Q: What surface of the target does the binder cover?

A: The target is a DUF2384 domain-containing protein from Rhodoblastus acidophilus, possibly just one domain of it. The binder, an antibody Fv, covers a loop bearing a histidine, a tryptophan and an arginine, along with a helical surface carrying an aspartate and two methionines. The structures are models, and each verdict on whether binding rises, falls or holds comes from calculation, not measurement.

Q: Here is the target sequence: MNKLIAAIHAAAASFNTAMEDKAIAHAFDQVANLVGLAEHERSLLFGETRDPSRAILALETITAALEFLRTPEATVAWLREQIADAPFHWRSPLALFASDGKMGVEMALFYLRTRLSEASPFHSQHRN

And here is the starting Fv: VH: QVQLQESGAEVMKPGASVKISCKATGYTSEVFSDEWMKQRPGGGLEYIGEINPEKGGTYYNEKFKGKATFTADTSSNTAYMQLSSLTSEDSAVYYCARLEEYGTYWGQGTTLTVSS VL: DIELTQSPATLSVTPGDSVSLSCRASQSIGKNLHWYQQKSHEPPRLLIKYASFLESGIPSRFSGSGSGTDFTLSINSVETEDFGMYFCGQSLENPRTFGGGTKLEIK

The two are predicted to dock like this:
């Protein structure tokens, strides 16, 4: 898992530089296969037009979820479950992506990064 | 496409309770939450909380815990908010809103007047 | 709770003027800031979601900008139907909170 997470982080980091639209779409499909997303779930996350900037953001979001939840199975389960917390307000992450598009994906990423920061030993105020 | 109809204006005495309804009509999609807001005259909006009508999960703003209670009846597409132990501070317009797959819809507001 | 502070409280303008309304958050909320219009005896109407995305059916003279703590609603060439109250609201954390409003009135 750590080796896999590191590989995904390296791929995501290269997406944040200058990648061709075709290469971005291919990398998204590889990660979607890895975590086990169904075709309709990929469409909710990537959007019908397969916008490259949304694909980069979606990939960053899945990568953050993998880092936080540790397994592909937990990541896919999280994407499907209704979450009471804001910004979801009882939507699943996939439902938020469907309703709010790119901005929904940005909000999920912000949520995950906040949770990663709180869980990190270097950033946490909690004892352990 | 979805219309939310709130119950009519209420005039109540201090100490009483009131139950405000919010009925959805028209074509609905997947419903995520029914939400409630308070607006006093000349004031901004305050978020009271929300209920997921299918699962029954709730969130209450701490300011309104013990004051507001949410229920929902999915068979009639109606959400309810009960306000208890009314005081003059409860005099306001109360809005419901519904978060669905296709967006958020607002009720017309229910005016509550609490007077002795 | 995340506090939203709107300014100015009142803005008096002539139709045709361009105006900007400010909303400031007590902590970073990213782009989780929405703008609403409210006319007398009506529920609020969503104008802009996520700081800058214009809601369907809203005229293009409305625009929004900002991220983090400082947000702006702009109305380019105010029309007579634009007079009323404007609120910002955040949906990042519960409880959701709203600004105190800016009244846009005819000069």
């Amino acid at each position: 898992m750590n080796k896999l997470i590191a590989a995904i982080h390296a791929a995501a980091a290269s997406f944040n530089t200058a990648m061709e639209d075709k290469a971005i779409a291919h990398a998204f499909d590889q990660v979607a296969n890895l975590v086990g997303l169904a075709e309709h779930e990929r469409s909710l996350l990537f959007g019908e037009t397969r916008d490259p900037s949304r694909a980069i953001l979606a990939l960053e979001t899945i990568t953050a979820a993998l880092e936080f939840l540790r397994t592909p199975e937990a990541t896919v389960a999280w994407l499907r479950e209704q979450i009471a917390d804001a910004p979801f307000h009882w939507r699943s992450p996939l439902a938020l992506f469907a309703s709010d598009g790119k901005m929904g994906v940005e909000m999920a990423l912000f949520y995950l990064r906040t949770r990663l920061s709180e869980a990190s030993p270097f950033h946490s105020q909690h004892r352990n | 496409q979805v219309q939310l109809q709130e119950s009519g204006a209420e005039v109540m005495k201090p100490g009483a309770s009131v139950k405000i309804s919010c009925k959805a009509t028209g074509y609905t999609s997947e419903v995520f939450s029914d939400e409630w807001m308070k607006q006093r005259p000349g004031g901004g909006l305050e978020y009271i909380g929300e209920i997921n009508p299918e699962k029954g999960g709730t969130y209450y703003n701490e300011k309104f815990k013990g004051k507001a209670t949410f229920t929902a009846d999915t068979s009639s597409n109606t959400a309810y908010m009960q306000l208890s132990s009314l005081t003059s501070e409860d005099s306001a317009v109360y809005y419901c809103a519904r978060l669905e797959e296709y967006g958020t819809y607002w009720g017309q507001g229910t005016t509550l007047t609490v007077s002795s | 709770d995340i506090e939203l502070t709107q300014s100015p409280a009142t803005l008096s303008v002539t139709p045709g003027d361009s105006v900007s309304l400010s909303c400031r958050a007590s902590q970073s909320i990213g782009k989780n800031l929405h703008w609403y219009q409210q006319k007398s005896h009506e529920p609020p109407r969503l104008l802009i979601k996520y700081a800058s995305f214009l809601e369907s059916g809203i005229p293009s003279r409305f625009s929004g900008s900002g991220s983090g703590t400082d947000f702006t609603l702009s109305i380019n060439s105010v029309e007579t139907e634009d007079f009323g109250m404007y609120f910002c609201g955040q949906s990042l954390e519960n409880p959701r909170t709203f600004g105190g409003g800016t009244k846009l009135e005819i000069k």

How do they fit together?

A: Broadly, VH meets the loop and VL the helical surface, while both reach the target's H89. Numbering runs sequentially along each chain. Antibody residues are labelled VH or VL, and the rest belong to the target.

Q: What does VL E93->Q do?

A: It is predicted to be beneficial. In CDR-L3, both glutamate and glutamine only graze A86, so the contacts don't explain the gain, though losing a negative charge may matter. This variant becomes the current lead.

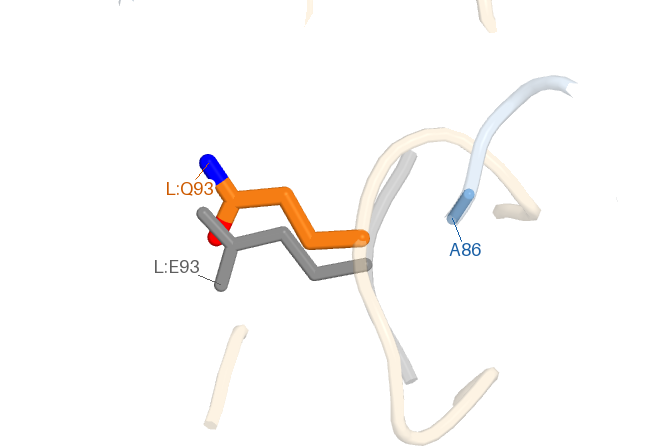
VL E93->Q beside A86, with the old side chain gray, the new one orange and target residues blue. In every panel, a dashed line is a polar contact in that particular model; the discussion ignores those that don't recur across predictions.

Q: And VH E101->Y, in CDR-H3?

A: This variant is a poorer predicted binder than the current lead. The glutamate just brushes S99, whereas the tyrosine rests against A98. That added contact apparently fails to make up for the lost charge or the extra bulk, so the glutamate stays.

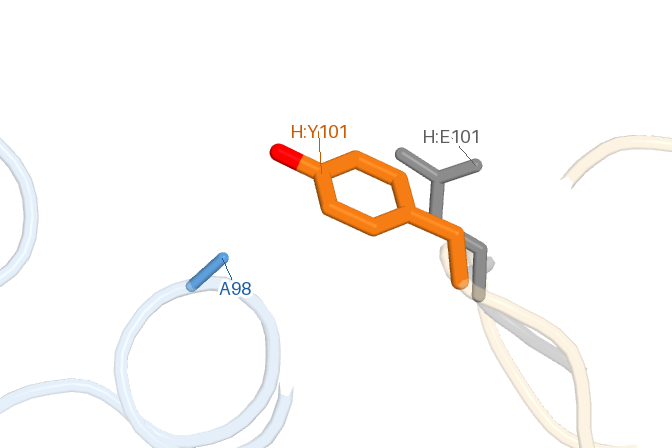
VH E101->Y with the target's A98.

Q: What happens with VH N52->R?

A: It is predicted to diminish binding sharply. The asparagine, in CDR-H2, lies against W90, and with arginine the model finds no reliable placement for the antibody. A long, charged side chain may be hard to accommodate so close to the loop.

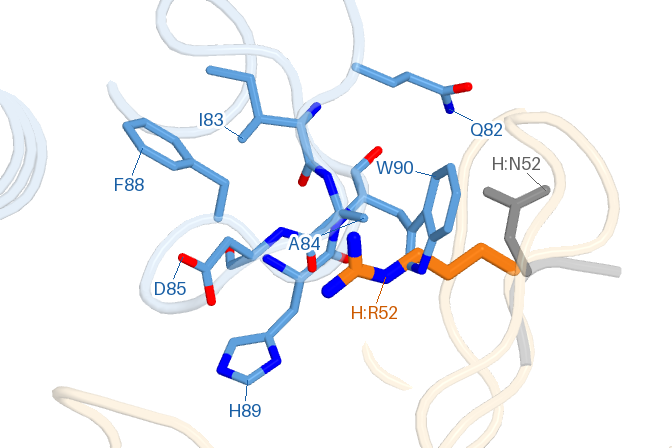
VH N52->R laid onto the earlier design's pose, near target residues including Q82, H89 and W90.

Q: How does VL Y50->G fare?

A: The prediction is strongly deleterious. This CDR-L2 tyrosine hydrogen bonds to D100 and packs against D100, M103 and M107. Glycine has no side chain to do either job, which probably explains why no dependable complex emerges.

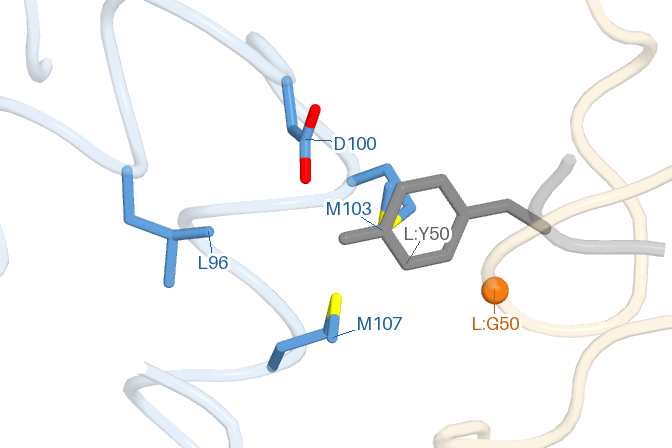
VL Y50->G with L96, D100, M103 and M107 of the target.

Q: What about VL Y50->W?

A: Tryptophan also gives a far poorer predicted binder, with an uncertain binding mode. It is aromatic, but its ring system is broader and its hydrogen-bond donor sits elsewhere. It may be unable to reach D100 while fitting against the methionines as tyrosine does.

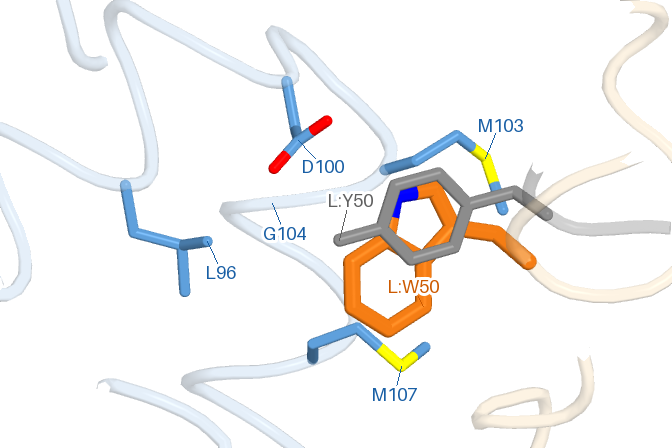
VL Y50->W with the target's L96, D100, M103, G104 and M107.

Q: Where does VH L99->E leave things?

A: It is predicted to be neutral. The CDR-H3 leucine packs against R91, and glutamate forms a salt bridge with that arginine instead. Elsewhere, hydrogen bonds appear from VH N52 to Q82 and from VL R96 to H89, while VH E50 loses its packing on H89. These shifts, together with the cost of stripping water from charged groups, may cancel out. The current lead keeps its leucine.

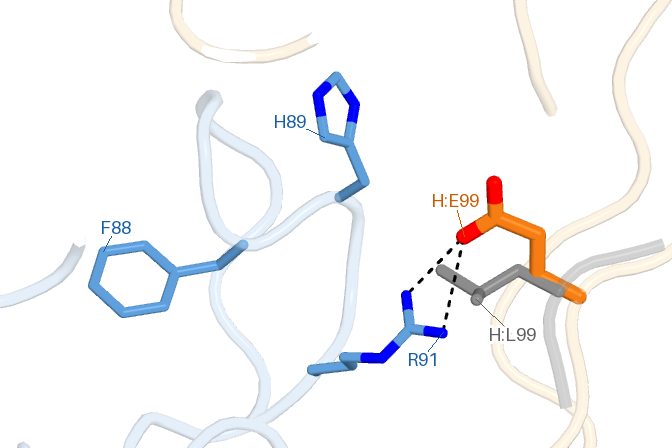
VH L99->E near the target's F88, H89 and R91.

Q: What is the effect of VH E50->H?

A: A large drop in binding is predicted. This CDR-H2 glutamate both hydrogen bonds to H89 and lies against it, and the histidine variant cannot be positioned with confidence. A carboxylate is a natural partner for a histidine's ring NH, and a second imidazole probably lacks the charge and geometry to replace it.

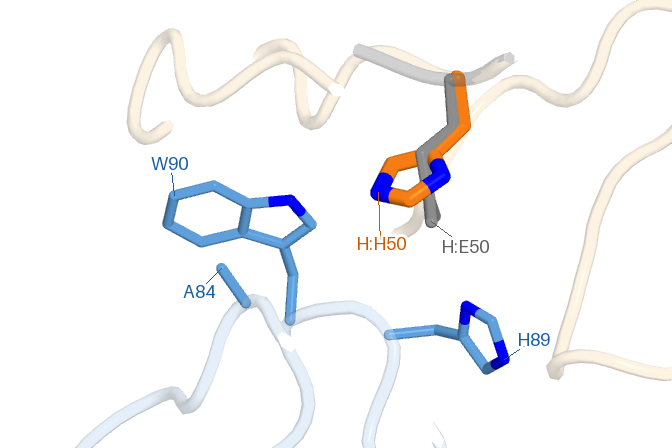
VH E50->H laid onto the earlier design's pose, with the target's A84, H89 and W90.

Q: And VL Y50->L?

A: It is predicted to be highly deleterious, and no trustworthy arrangement of the complex is found. Leucine could in principle suit the methionines, but it lacks both the tyrosine's flat ring and the hydroxyl that engages D100.

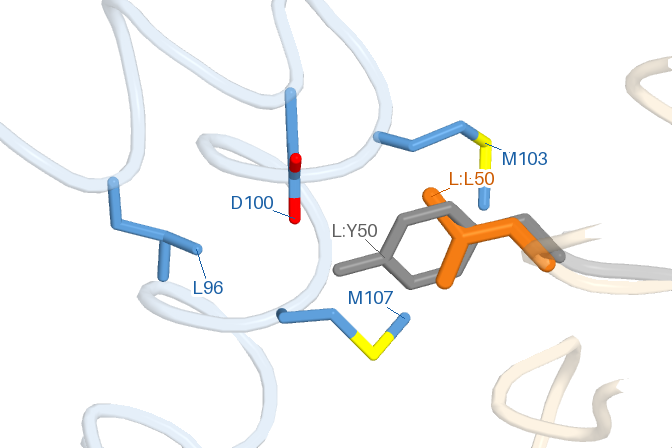
VL Y50->L laid onto the earlier design's pose, with the target's L96, D100, M103 and M107.

Q: What does VH G57->A do?

A: That change is predicted to diminish binding greatly, and it leaves the docking uncertain. The CDR-H2 glycine makes only glancing contact with W90, so lost contacts are no explanation. Perhaps there is no room for a methyl group, or CDR-H2 needs a backbone shape that glycine adopts most easily.

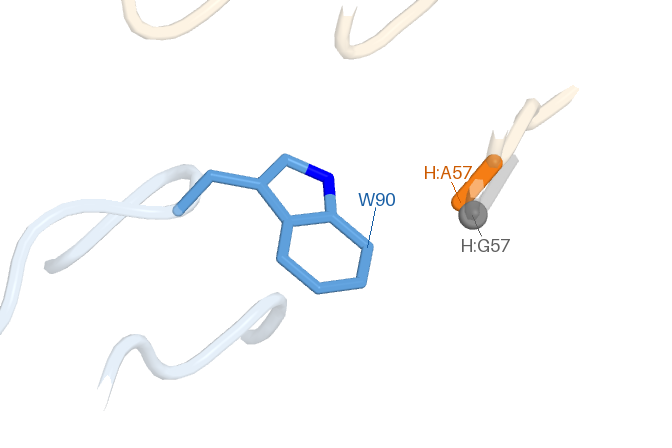
VH G57->A beside the target's W90.

Q: How about VL Y50->M?

A: Methionine makes a much poorer predicted binder, again without a credible placement. It is flexible and nonpolar, but cannot donate a hydrogen bond to D100. Taken with glycine, tryptophan and leucine, this suggests that the site favors tyrosine's particular combination of ring and hydroxyl.

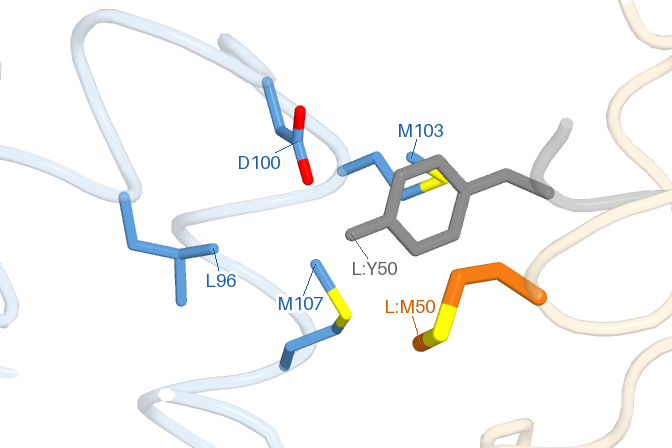
VL Y50->M with target residues L96, D100, M103 and M107.

Q: What comes of VH F32->T?

A: The change is predicted to be severely deleterious. In the current lead, this CDR-H1 phenylalanine packs against W90 and R91, whose flat groups pair well with an aromatic ring. Threonine is probably too short and polar to cover them, and the model no longer settles on a complex.

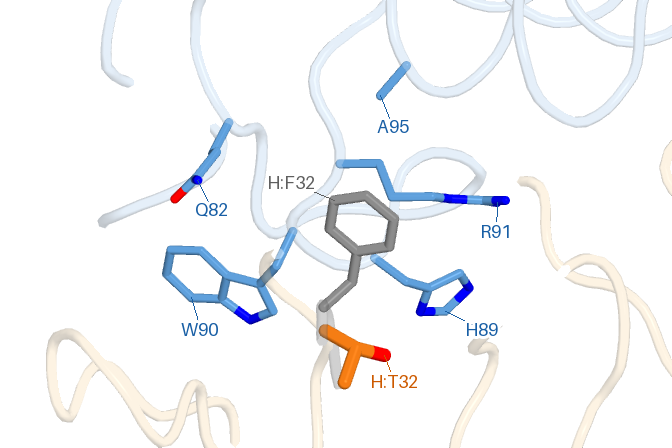
VH F32->T with the target's Q82, H89, W90, R91 and A95.

Q: And VL S91->D?

A: It is predicted to boost binding substantially. The CDR-L3 serine has a backbone hydrogen bond to H89, whereas aspartate hydrogen bonds through its side chain and also packs against the histidine. H89 now has two acidic partners, VH E50 and VL D91, which plausibly hold its ring more firmly. This variant, which retains VL Q93, becomes the current lead.

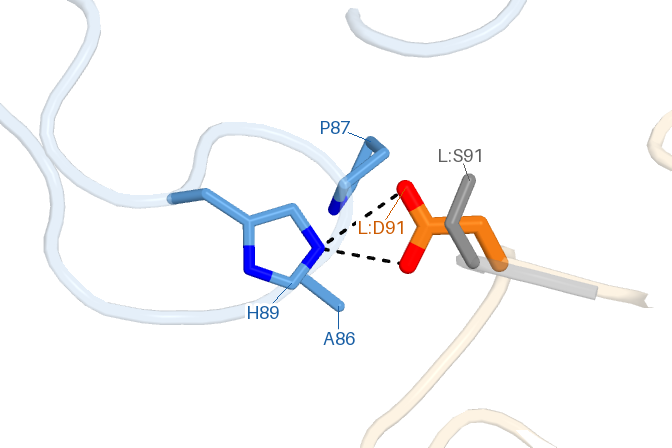
VL S91->D with the target's A86, P87 and H89.

Q: What does VL D91->F do from there?

A: It yields a far poorer predicted binder. Phenylalanine packs against M107 but gives up both the hydrogen bond and the packing with H89. A polar link to the histidine seems to be worth more here than a nonpolar contact with the helix, so aspartate stays.

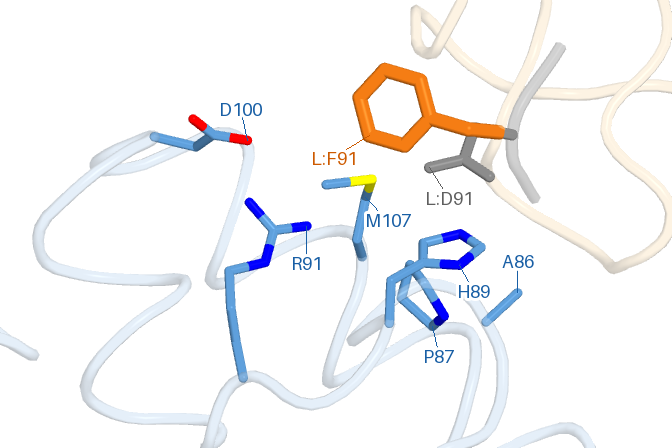
VL D91->F among target residues including H89, R91, D100 and M107.

Q: How does VH K55->Y fare?

A: Binding is predicted to diminish. In the current lead, this CDR-H2 lysine lies along W90, while tyrosine merely skims Q82. The flexible lysine chain may settle against the tryptophan in a way the rigid ring cannot.

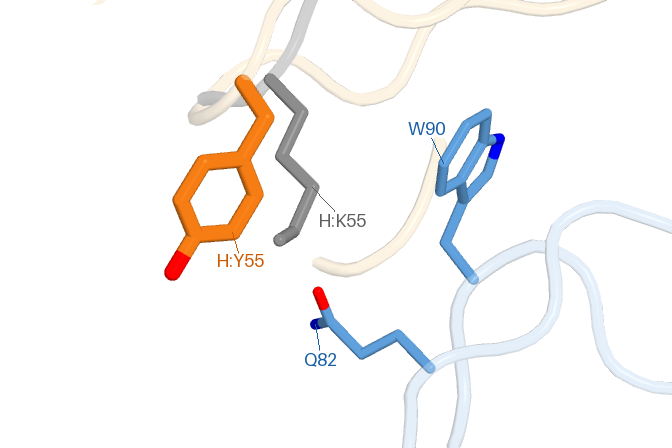
VH K55->Y with the target's Q82 and W90.

Q: What about VH L99->R?

A: It is predicted to be deleterious. Where leucine packs against R91, arginine packs against H89 and brings its positive charge close to that of R91. VH N52 gains a hydrogen bond to Q82, but VL D91 trades its side-chain hydrogen bond to H89 for a backbone one. Repulsion and that disturbance are likely causes, consistent with glutamate being tolerated here.

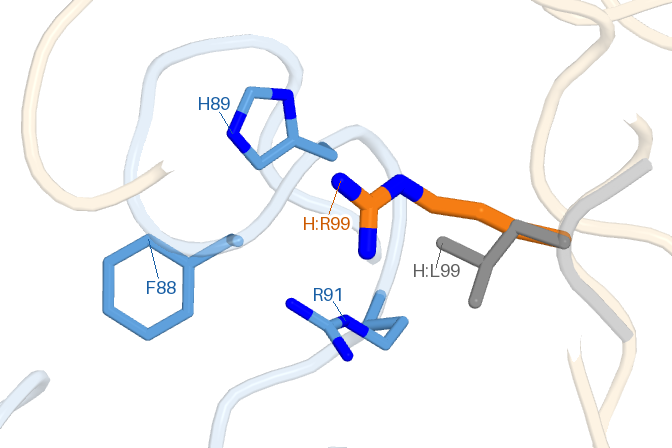
VH L99->R near the target's F88, H89 and R91.

Q: Which design comes out best overall?

A: The one carrying VL E93->Q and VL S91->D. It is a far better predicted binder than the starting Fv, although confidence in its modelled interface is only moderate.

Its sequence is: VH: QVQLQESGAEVMKPGASVKISCKATGYTSEVFSDEWMKQRPGGGLEYIGEINPEKGGTYYNEKFKGKATFTADTSSNTAYMQLSSLTSEDSAVYYCARLEEYGTYWGQGTTLTVSS VL: DIELTQSPATLSVTPGDSVSLSCRASQSIGKNLHWYQQKSHEPPRLLIKYASFLESGIPSRFSGSGSGTDFTLSINSVETEDFGMYFCGQDLQNPRTFGGGTKLEIK

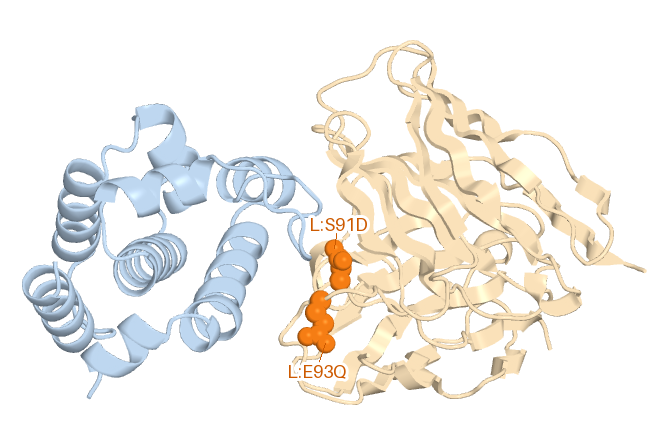
The whole final complex, with the target pale blue, the binder pale orange and side chains that differ from the start as orange spheres.

Q: So what does this target want from a binder?

A: The predictions favor acidic partners for H89, namely glutamate at VH 50 and aspartate at VL 91. Around W90 and R91, they favor aromatic VH F32, compact VH N52, flexible VH K55 and glycine at VH 57. Leucine and glutamate do about equally well at VH 99, glutamate is preferred to tyrosine at VH 101, and glutamine to glutamate at VL 93.

On the helical surface, they favor tyrosine at VL 50, which bonds to D100 while covering M103 and M107. The final model also has VL K49 in a salt bridge with D100, VL K31 and VL F53 against M103, VL N32 against M107 and VL L92 against F110, though none of these is varied.

The predictions argue against placing positive charge beside R91, adding bulk to CDR-H2 near W90, shrinking VH F32, replacing VL Y50, or giving up a hydrogen bond to H89 for nonpolar packing elsewhere.